# Editing a minibinder against a putative restriction endonuclease domain-containing protein

A methionine on one of the target's helices, ringed by hydrophobic binder side chains, marked this site on a putative restriction endonuclease domain-containing protein from Oceanospirillales. The 64-residue binder met it with three helices and laid a short strand along a nearby target strand. All structures and outcomes here were computed, and none was measured in an experiment.

Target sequence: MALAQPLEFIDPDTYMTMEKQSDIKHEYVNGLITAMAGASRRHNLLTLTIASLLRNHLRGTGCQTFASDMKVNASHKGNTVFYYPDVMVSCNRANQDAFVENHPQIIIEVLSPSTEARDRMEKLAAYTSIPGLKEYVLVHQDKIAIDLYQNTGHGWEVIRFTHEQEHIHFLSIDFTATLQEIYEDVAGVL

Starting binder: RKRRRISNEDLEELLDLAFQLRENIRRGESDYELFARLARLLKRIFPDDAEEHIREFFERYRRR

The predicted pose of the binder on its target:
Amino acid sequence: MALAQPLEFIDPDTYMTMEKQSDIKHEYVNGLITAMAGASRRHNLLTLTIASLLRNHLRGTGCQTFASDMKVNASHKGNTVFYYPDVMVSCNRANQDAFVENHPQIIIEVLSPSTEARDRMEKLAAYTSIPGLKEYVLVHQDKIAIDLYQNTGHGWEVIRFTHEQEHIHFLSIDFTATLQEIYEDVAGVL
Amino acid sequence: RKRRRISNEDLEELLDLAFQLRENIRRGESDYELFARLARLLKRIFPDDAEEHIREFFERYRRR
């Protein structure tokens, strides 16, 4: 006998209307919404540092950098999916929506201590399915470690960086930083 | 430093399985074959972390 009850389906238009009026953010996946919790101090500091470095690098280029509160459309193959990445870069200015980014080029997630394997798997699959996404970056907050996924045109490559002196390169925007620079405000507590 | 390749085919399979899992959870259903396929795929995509991912997923799914 089944022990769990089905969850109610919420259609995408209803989600969008509710989300504009909501005091908290919700992720949306195929009719299911999930409330987002606030982030830790480390999470906030890493997000701010990365967004700041990217914003400074991209000044005058037409690319936009978003932190925390910009929804991304990661819908693909009959799946309707909306997330809020910690940092996002888009270089496409055509037909912009006020509340949804449809053409991200770079997505960066700072991993929460409670990040579940399901969330990591699902987001990797959903984000890499977005046409035009070039880099997907996972930043660990409990150790100096960054996983960089780069689109090669025939698949993706992943590189793990674990040392302060290492340089990480986001090739699609010609951005370079050391892990020391990225972790500068949190390194004393790691 | 080790660079690993993940094929588009593996990423598309991951997409299909991840969202099938979401639908099974929404319906309150379980599917052992889905778990087995996902476990094999996770070992290929996340070779260093696969056992932890599989354990966490399996425990949450059993608890509903």

Each step edited the parent, the best design up to that point.

## Step 1: p.Leu11Asn

With p.Leu11Asn, the design underperformed the start in silico by a wide margin. Leu11, in the binder's first helix, had rested against target Leu124 and Trp156, whereas asparagine hydrogen-bonded to target Thr128. Polar bonding apparently could not replace the hydrophobic contact.

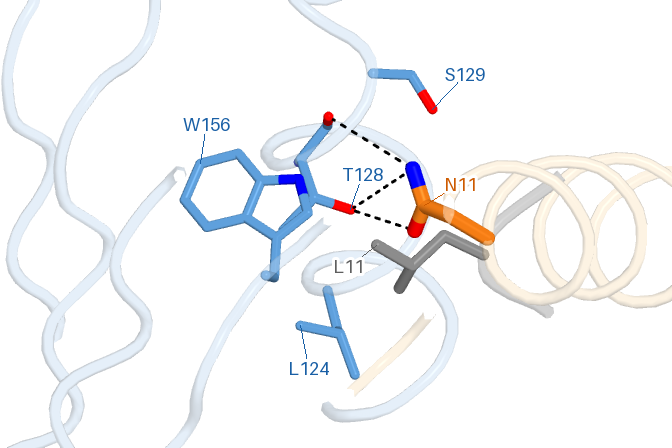
The p.Leu11Asn edit, old side chain gray and new orange, with target Leu124, Thr128, Ser129 and Trp156 in blue. Dashes in these pictures mark polar contacts in a single prediction; a bond that most other predictions lack is treated as absent in the text.

## Step 2: p.Asn8Ser, p.Leu11Thr, p.Glu12Tyr

Together, p.Asn8Ser, p.Leu11Thr and p.Glu12Tyr were expected to hurt. Serine bonded to the backbone of target His154 and Gly155, but threonine traded target Leu124 and Trp156 for Thr128, and tyrosine forfeited the salt bridge to target Lys77. Either loss could have been responsible.

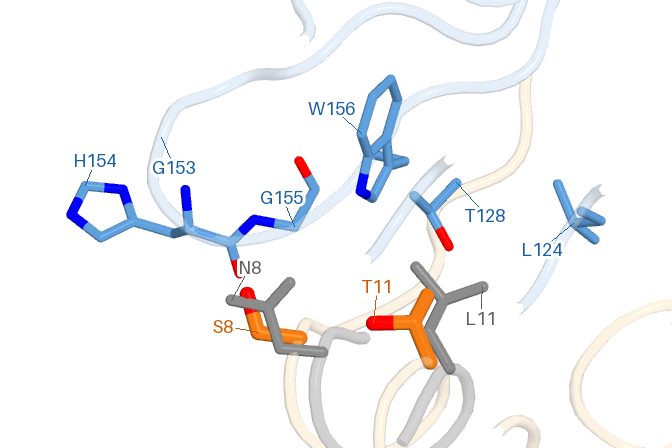
The p.Leu11Thr and p.Asn8Ser edits with target Leu124, Thr128, His154, Gly155 and Trp156.

## Step 3: p.Leu15Tyr

The p.Leu15Tyr design outperformed the parent in silico and replaced it. This first-helix leucine had touched target His76 and Ala125. Tyrosine kept both, reached target Lys77, Ala126 and Ser129, and hydrogen-bonded to Asn79 and the His76 backbone. Its ring probably filled the space between the target's loop and helix better.

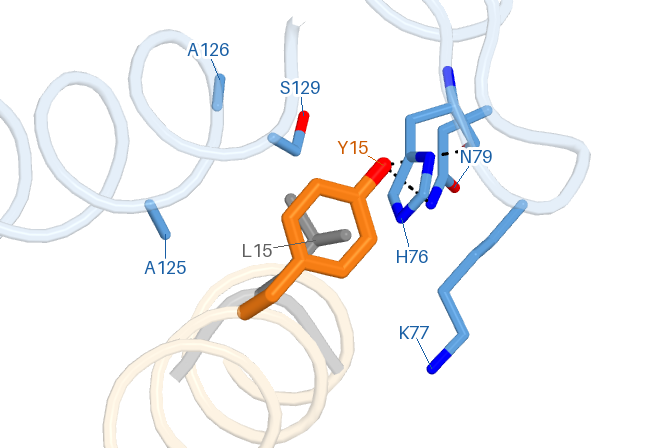
The p.Leu15Tyr edit with target His76, Lys77, Asn79, Ala125, Ala126 and Ser129.

## Step 4: p.Arg1Gln, p.Asn8Lys, p.Phe19Gln

Combining p.Arg1Gln, p.Asn8Lys and p.Phe19Gln was predicted to be harmful. Binder Phe19 had spanned target Val29, Asn79, Val81, Glu122 and Ala126, and glutamine retained only Asn79. Uncovering that largely nonpolar patch was a plausible cause, although binder Gln1 also lost a salt bridge to target Glu166. Binder Lys8 found no lasting partner.

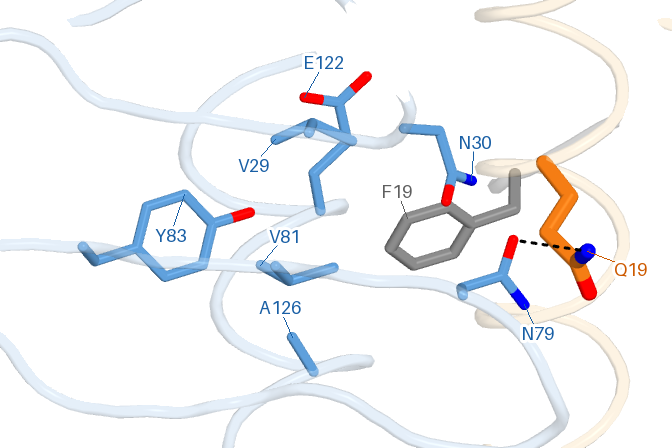
The p.Phe19Gln edit with target Val29, Asn79, Val81, Glu122 and Ala126.

## Step 5: p.Leu21Glu

The p.Leu21Glu edit was predicted to be harmless, with no gain, so the parent stood. Leucine had leaned on target Met121, while glutamate only grazed target Arg118. This first-helix position seemed to contribute little.

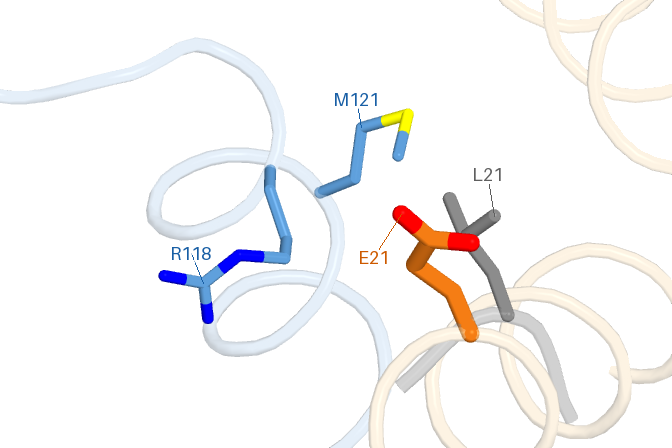
The p.Leu21Glu edit with target Arg118 and Met121.

## Step 6: p.Leu38Phe, p.Asp49Glu, p.Phe57Met

As a set, p.Leu38Phe, p.Asp49Glu and p.Phe57Met were expected to help, and all were carried forward. In the binder's second helix, Phe38 met target Met121 as leucine had. The loop glutamate kept a salt bridge to target Arg160, lost the one to Arg120, and avoided the like charge of Asp147. In the third helix, methionine added target Ala117 to the existing Arg118 contact. Closer fit or reduced repulsion may have helped, but no edit was isolated.

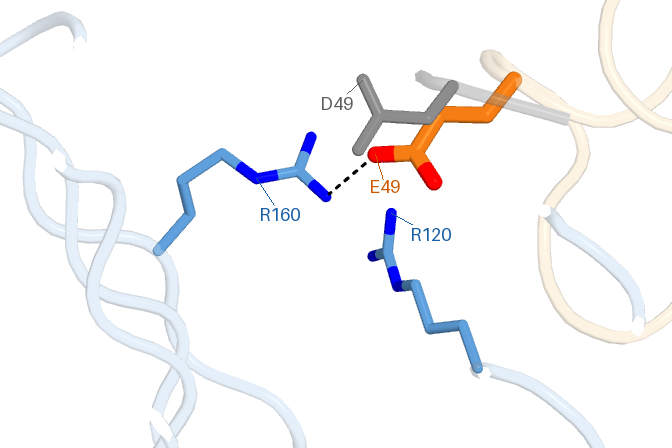
The p.Asp49Glu edit with target Arg120 and Arg160.

## Step 7: p.Ile6Thr, p.Phe38Gln, p.Glu49Gln

The design carrying p.Ile6Thr, p.Phe38Gln and p.Glu49Gln underperformed in silico. Threonine preserved the strand's backbone bond to target Trp156 but left Tyr149 and Val158. Binder Gln38 scarcely reached target Met121, and binder Gln49 exchanged the salt bridge with target Arg160 for a hydrogen bond to Asp147. The cost could not be assigned to any one edit.

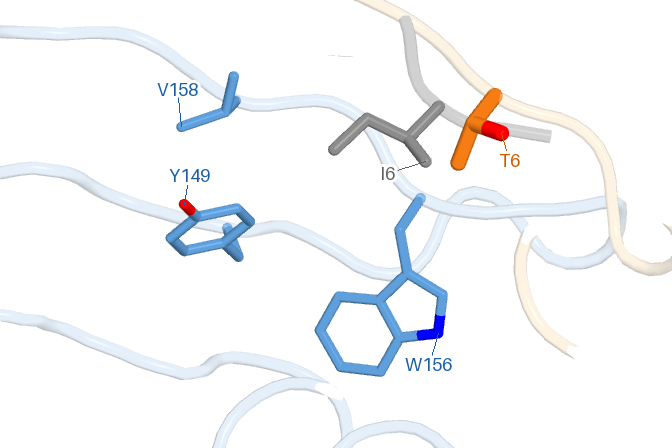
The p.Ile6Thr edit with target Tyr149, Trp156 and Val158.

## Step 8: p.Arg3Ser, p.Arg5Glu, p.Tyr15Phe

In silico, p.Arg3Ser, p.Arg5Glu and p.Tyr15Phe roughly matched the parent and were not kept. Serine replaced a salt bridge to target Glu157 with a hydrogen bond, and binder position 5 remained peripheral. Phenylalanine lost tyrosine's hydrogen bonds but kept most of its neighbours, suggesting that the ring mattered more than the hydroxyl.

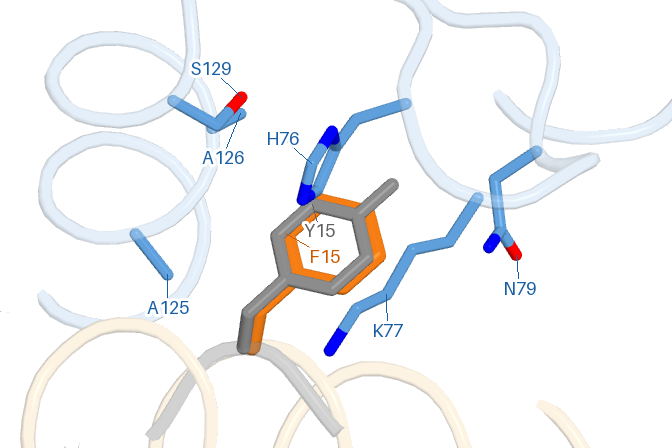
The p.Tyr15Phe edit with target His76, Lys77, Asn79, Ala125 and Ala126.

## Step 9: p.Arg4Tyr, p.Arg60Glu

Pairing p.Arg4Tyr with p.Arg60Glu was predicted to be helpful and gave a new parent. Tyrosine kept the backbone bond to target Val158 and also lay against that residue. Binder Glu60 gave up a salt bridge and sat near the like charge of target Glu116, yet hydrogen-bonded to the backbone of Ala117 and Arg118. Those residues began a target helix, where free amide groups generally welcome a carboxylate. Binder Lys2 also gained a backbone bond to target Arg160. Either edit might have supplied the benefit.

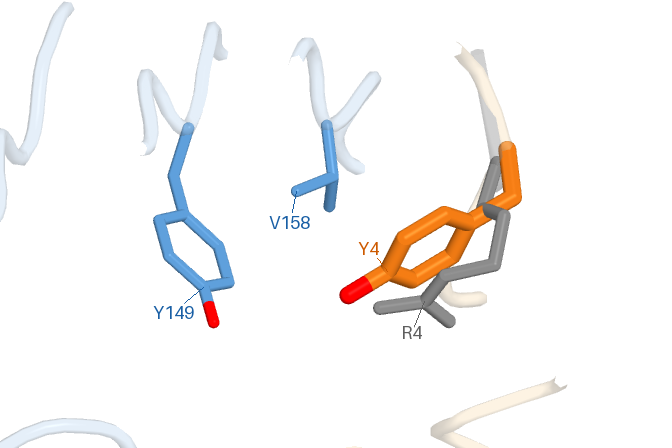
The p.Arg4Tyr edit with target Tyr149 and Val158.

## Step 10: p.Ile45Val

The p.Ile45Val edit was expected neither to help nor to hurt, and was dropped. Neither side chain at this second-helix position made lasting contact with the target.

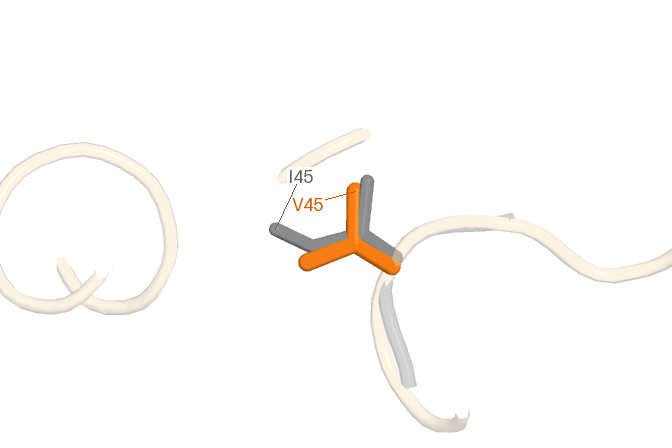
The p.Ile45Val edit, with no target residue near enough to draw.

## Step 11: p.Lys2Glu, p.Ile6Val

With p.Lys2Glu and p.Ile6Val, the prediction hardly moved, and the parent stayed. Their backbone bonds to target Arg160 and Trp156 survived. Valine lost target Tyr149 and Val158 just as threonine had, so that loss alone probably did not explain step 7.

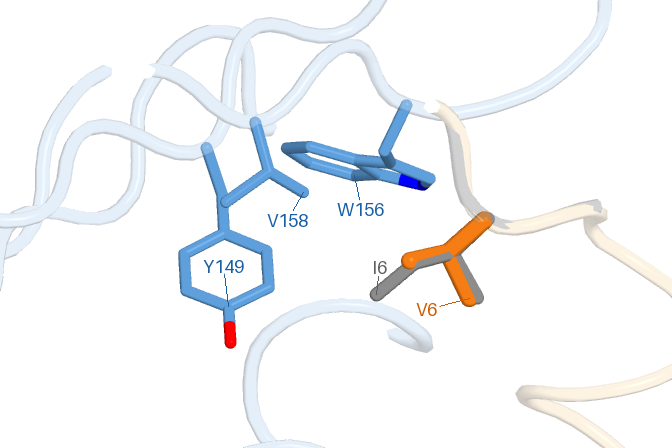
The p.Ile6Val edit with target Tyr149, Trp156 and Val158.

## Step 12: p.Lys2Glu

Alone, p.Lys2Glu was predicted to be harmless and was not adopted. Both residues held target Arg160 through the backbone, which may explain why reversing the charge mattered so little.

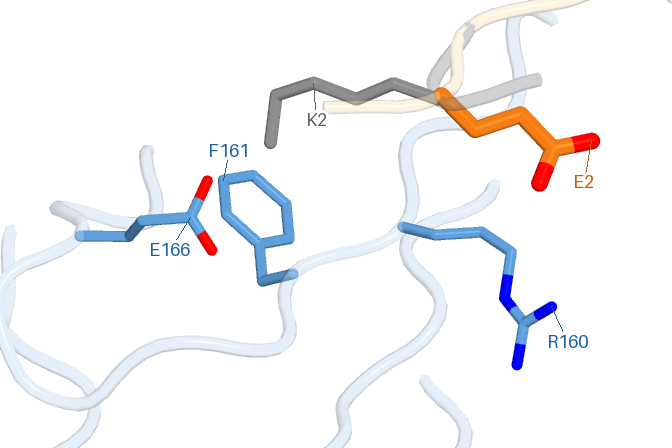
The p.Lys2Glu edit with target Arg160, Phe161 and Glu166.

## Step 13: p.Ile6Val, p.Phe19Trp

The p.Ile6Val and p.Phe19Trp design ran about level with the parent in silico and did not replace it. Valine behaved as before. Tryptophan lost target Glu122 and Ala126 but still covered Val29, Asn79 and Val81. Given glutamine's showing in step 4, covering the valines seemed the more important role.

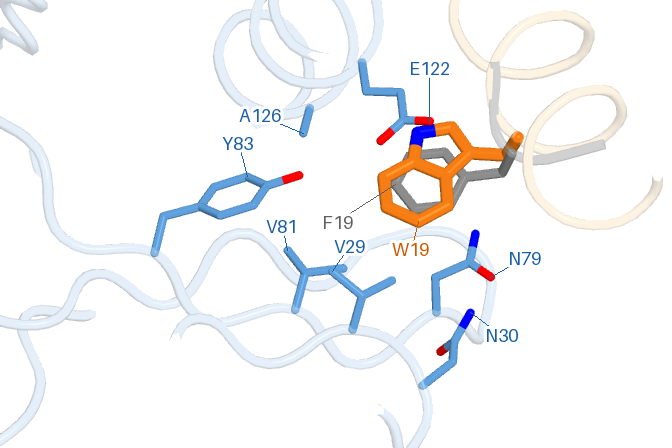
The p.Phe19Trp edit with target Val29, Asn79, Val81, Glu122 and Ala126.

## Step 14: p.Arg1Ala, p.Lys2Glu, p.Ile6Val

No clear change was predicted for p.Arg1Ala, p.Lys2Glu and p.Ile6Val, and none was retained. Arginine had only brushed target Arg160, whereas alanine touched target Phe161 and bonded through its backbone to Glu166. Glutamate added a salt bridge to target Arg160, and valine again kept just its backbone bond. The added contacts, perhaps too exposed, brought no net benefit.

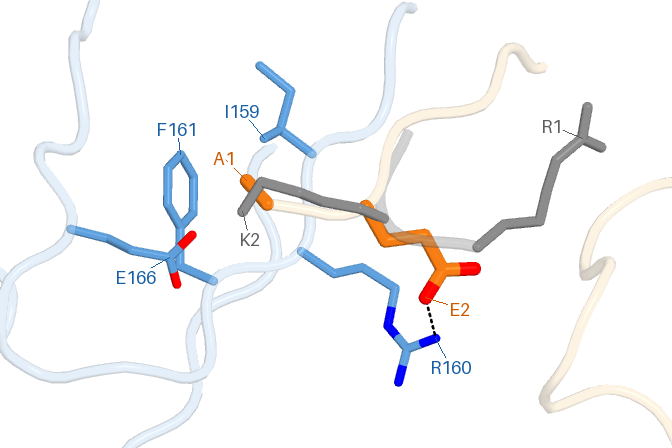
The p.Lys2Glu and p.Arg1Ala edits with target Ile159, Arg160, Phe161 and Glu166.

## Step 15: p.Arg26Glu

The p.Arg26Glu edit was neutral in silico, leaving the parent in place. Both side chains rested against target Leu32, a contact unlikely to depend on charge.

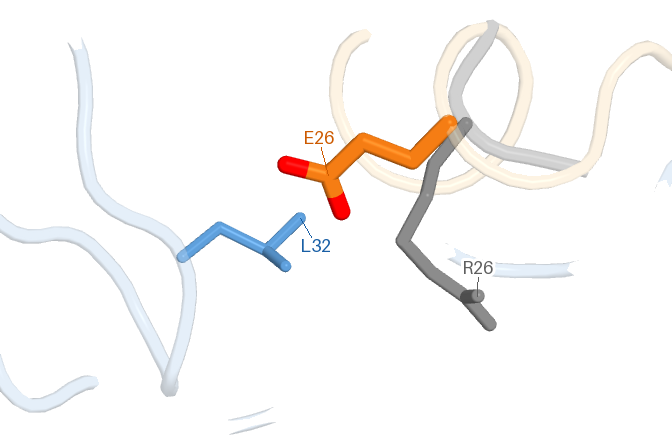
The p.Arg26Glu edit with target Leu32.

## Step 16: p.Leu14Phe

Introducing p.Leu14Phe was expected to make little difference, and leucine stayed. The ring kept target Leu124 and Ala125 and added Met121. Elsewhere the binder's first helix lost contacts with target Thr128, Glu122 and Val29, possibly offsetting that gain.

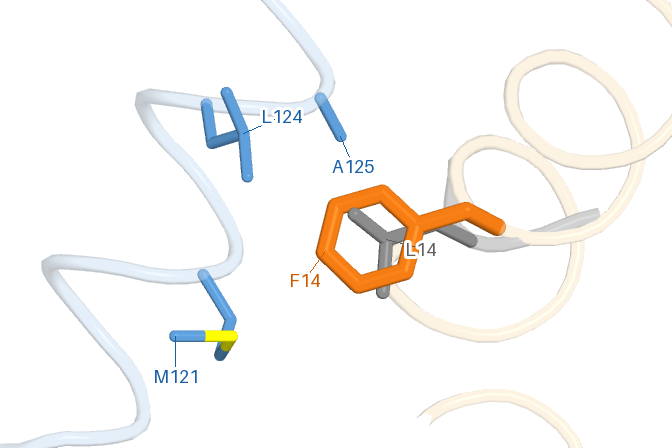
The p.Leu14Phe edit with target Met121, Leu124 and Ala125.

## The final design

The best design came from step 9 and carried p.Arg4Tyr, p.Leu15Tyr, p.Leu38Phe, p.Asp49Glu, p.Phe57Met and p.Arg60Glu. It far outperformed the start in silico, with a confidently predicted interface.

Final binder: RKRYRISNEDLEELYDLAFQLRENIRRGESDYELFARFARLLKRIFPDEAEEHIREMFEEYRRR

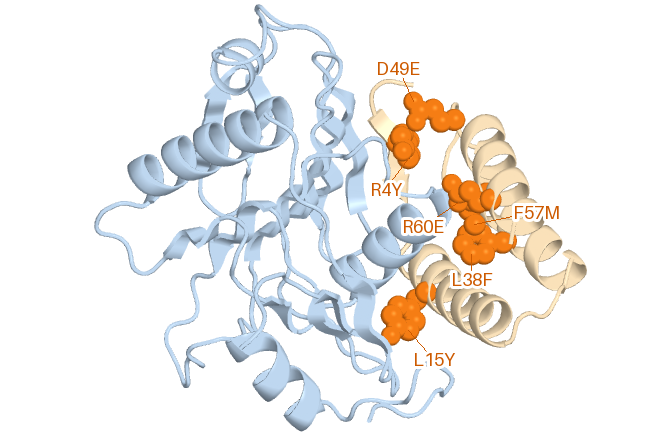
The final complex, with the target pale blue, the binder pale orange, and side chains that differ from the start as orange spheres.

## What the predictions favored

The predictions favored a hydrophobic face on the binder's first helix: leucine at 11 against target Trp156, an aromatic ring at 15 between target His76 and Ala125, and another at 19 over target Val29 and Val81. Binder Tyr15 was the only gain traced to a single edit.

Support elsewhere came from grouped edits. These favored binder Phe38 beside target Met121, Glu49 near target Arg160, Met57 and Glu60 at the target helix beginning with Ala117, and Tyr4 against target Val158. The binder's N-terminal segment paired with the backbone of target Trp156, Val158 and Arg160 while tolerating several side-chain changes.

The clearest thing to avoid was a small polar residue at binder position 11. Glutamine at 19 and the combined polar replacements at 6, 38 and 49 were also disfavored, with less certain attribution. Glutamate at binder positions 2, 21 or 26 offered no predicted advantage.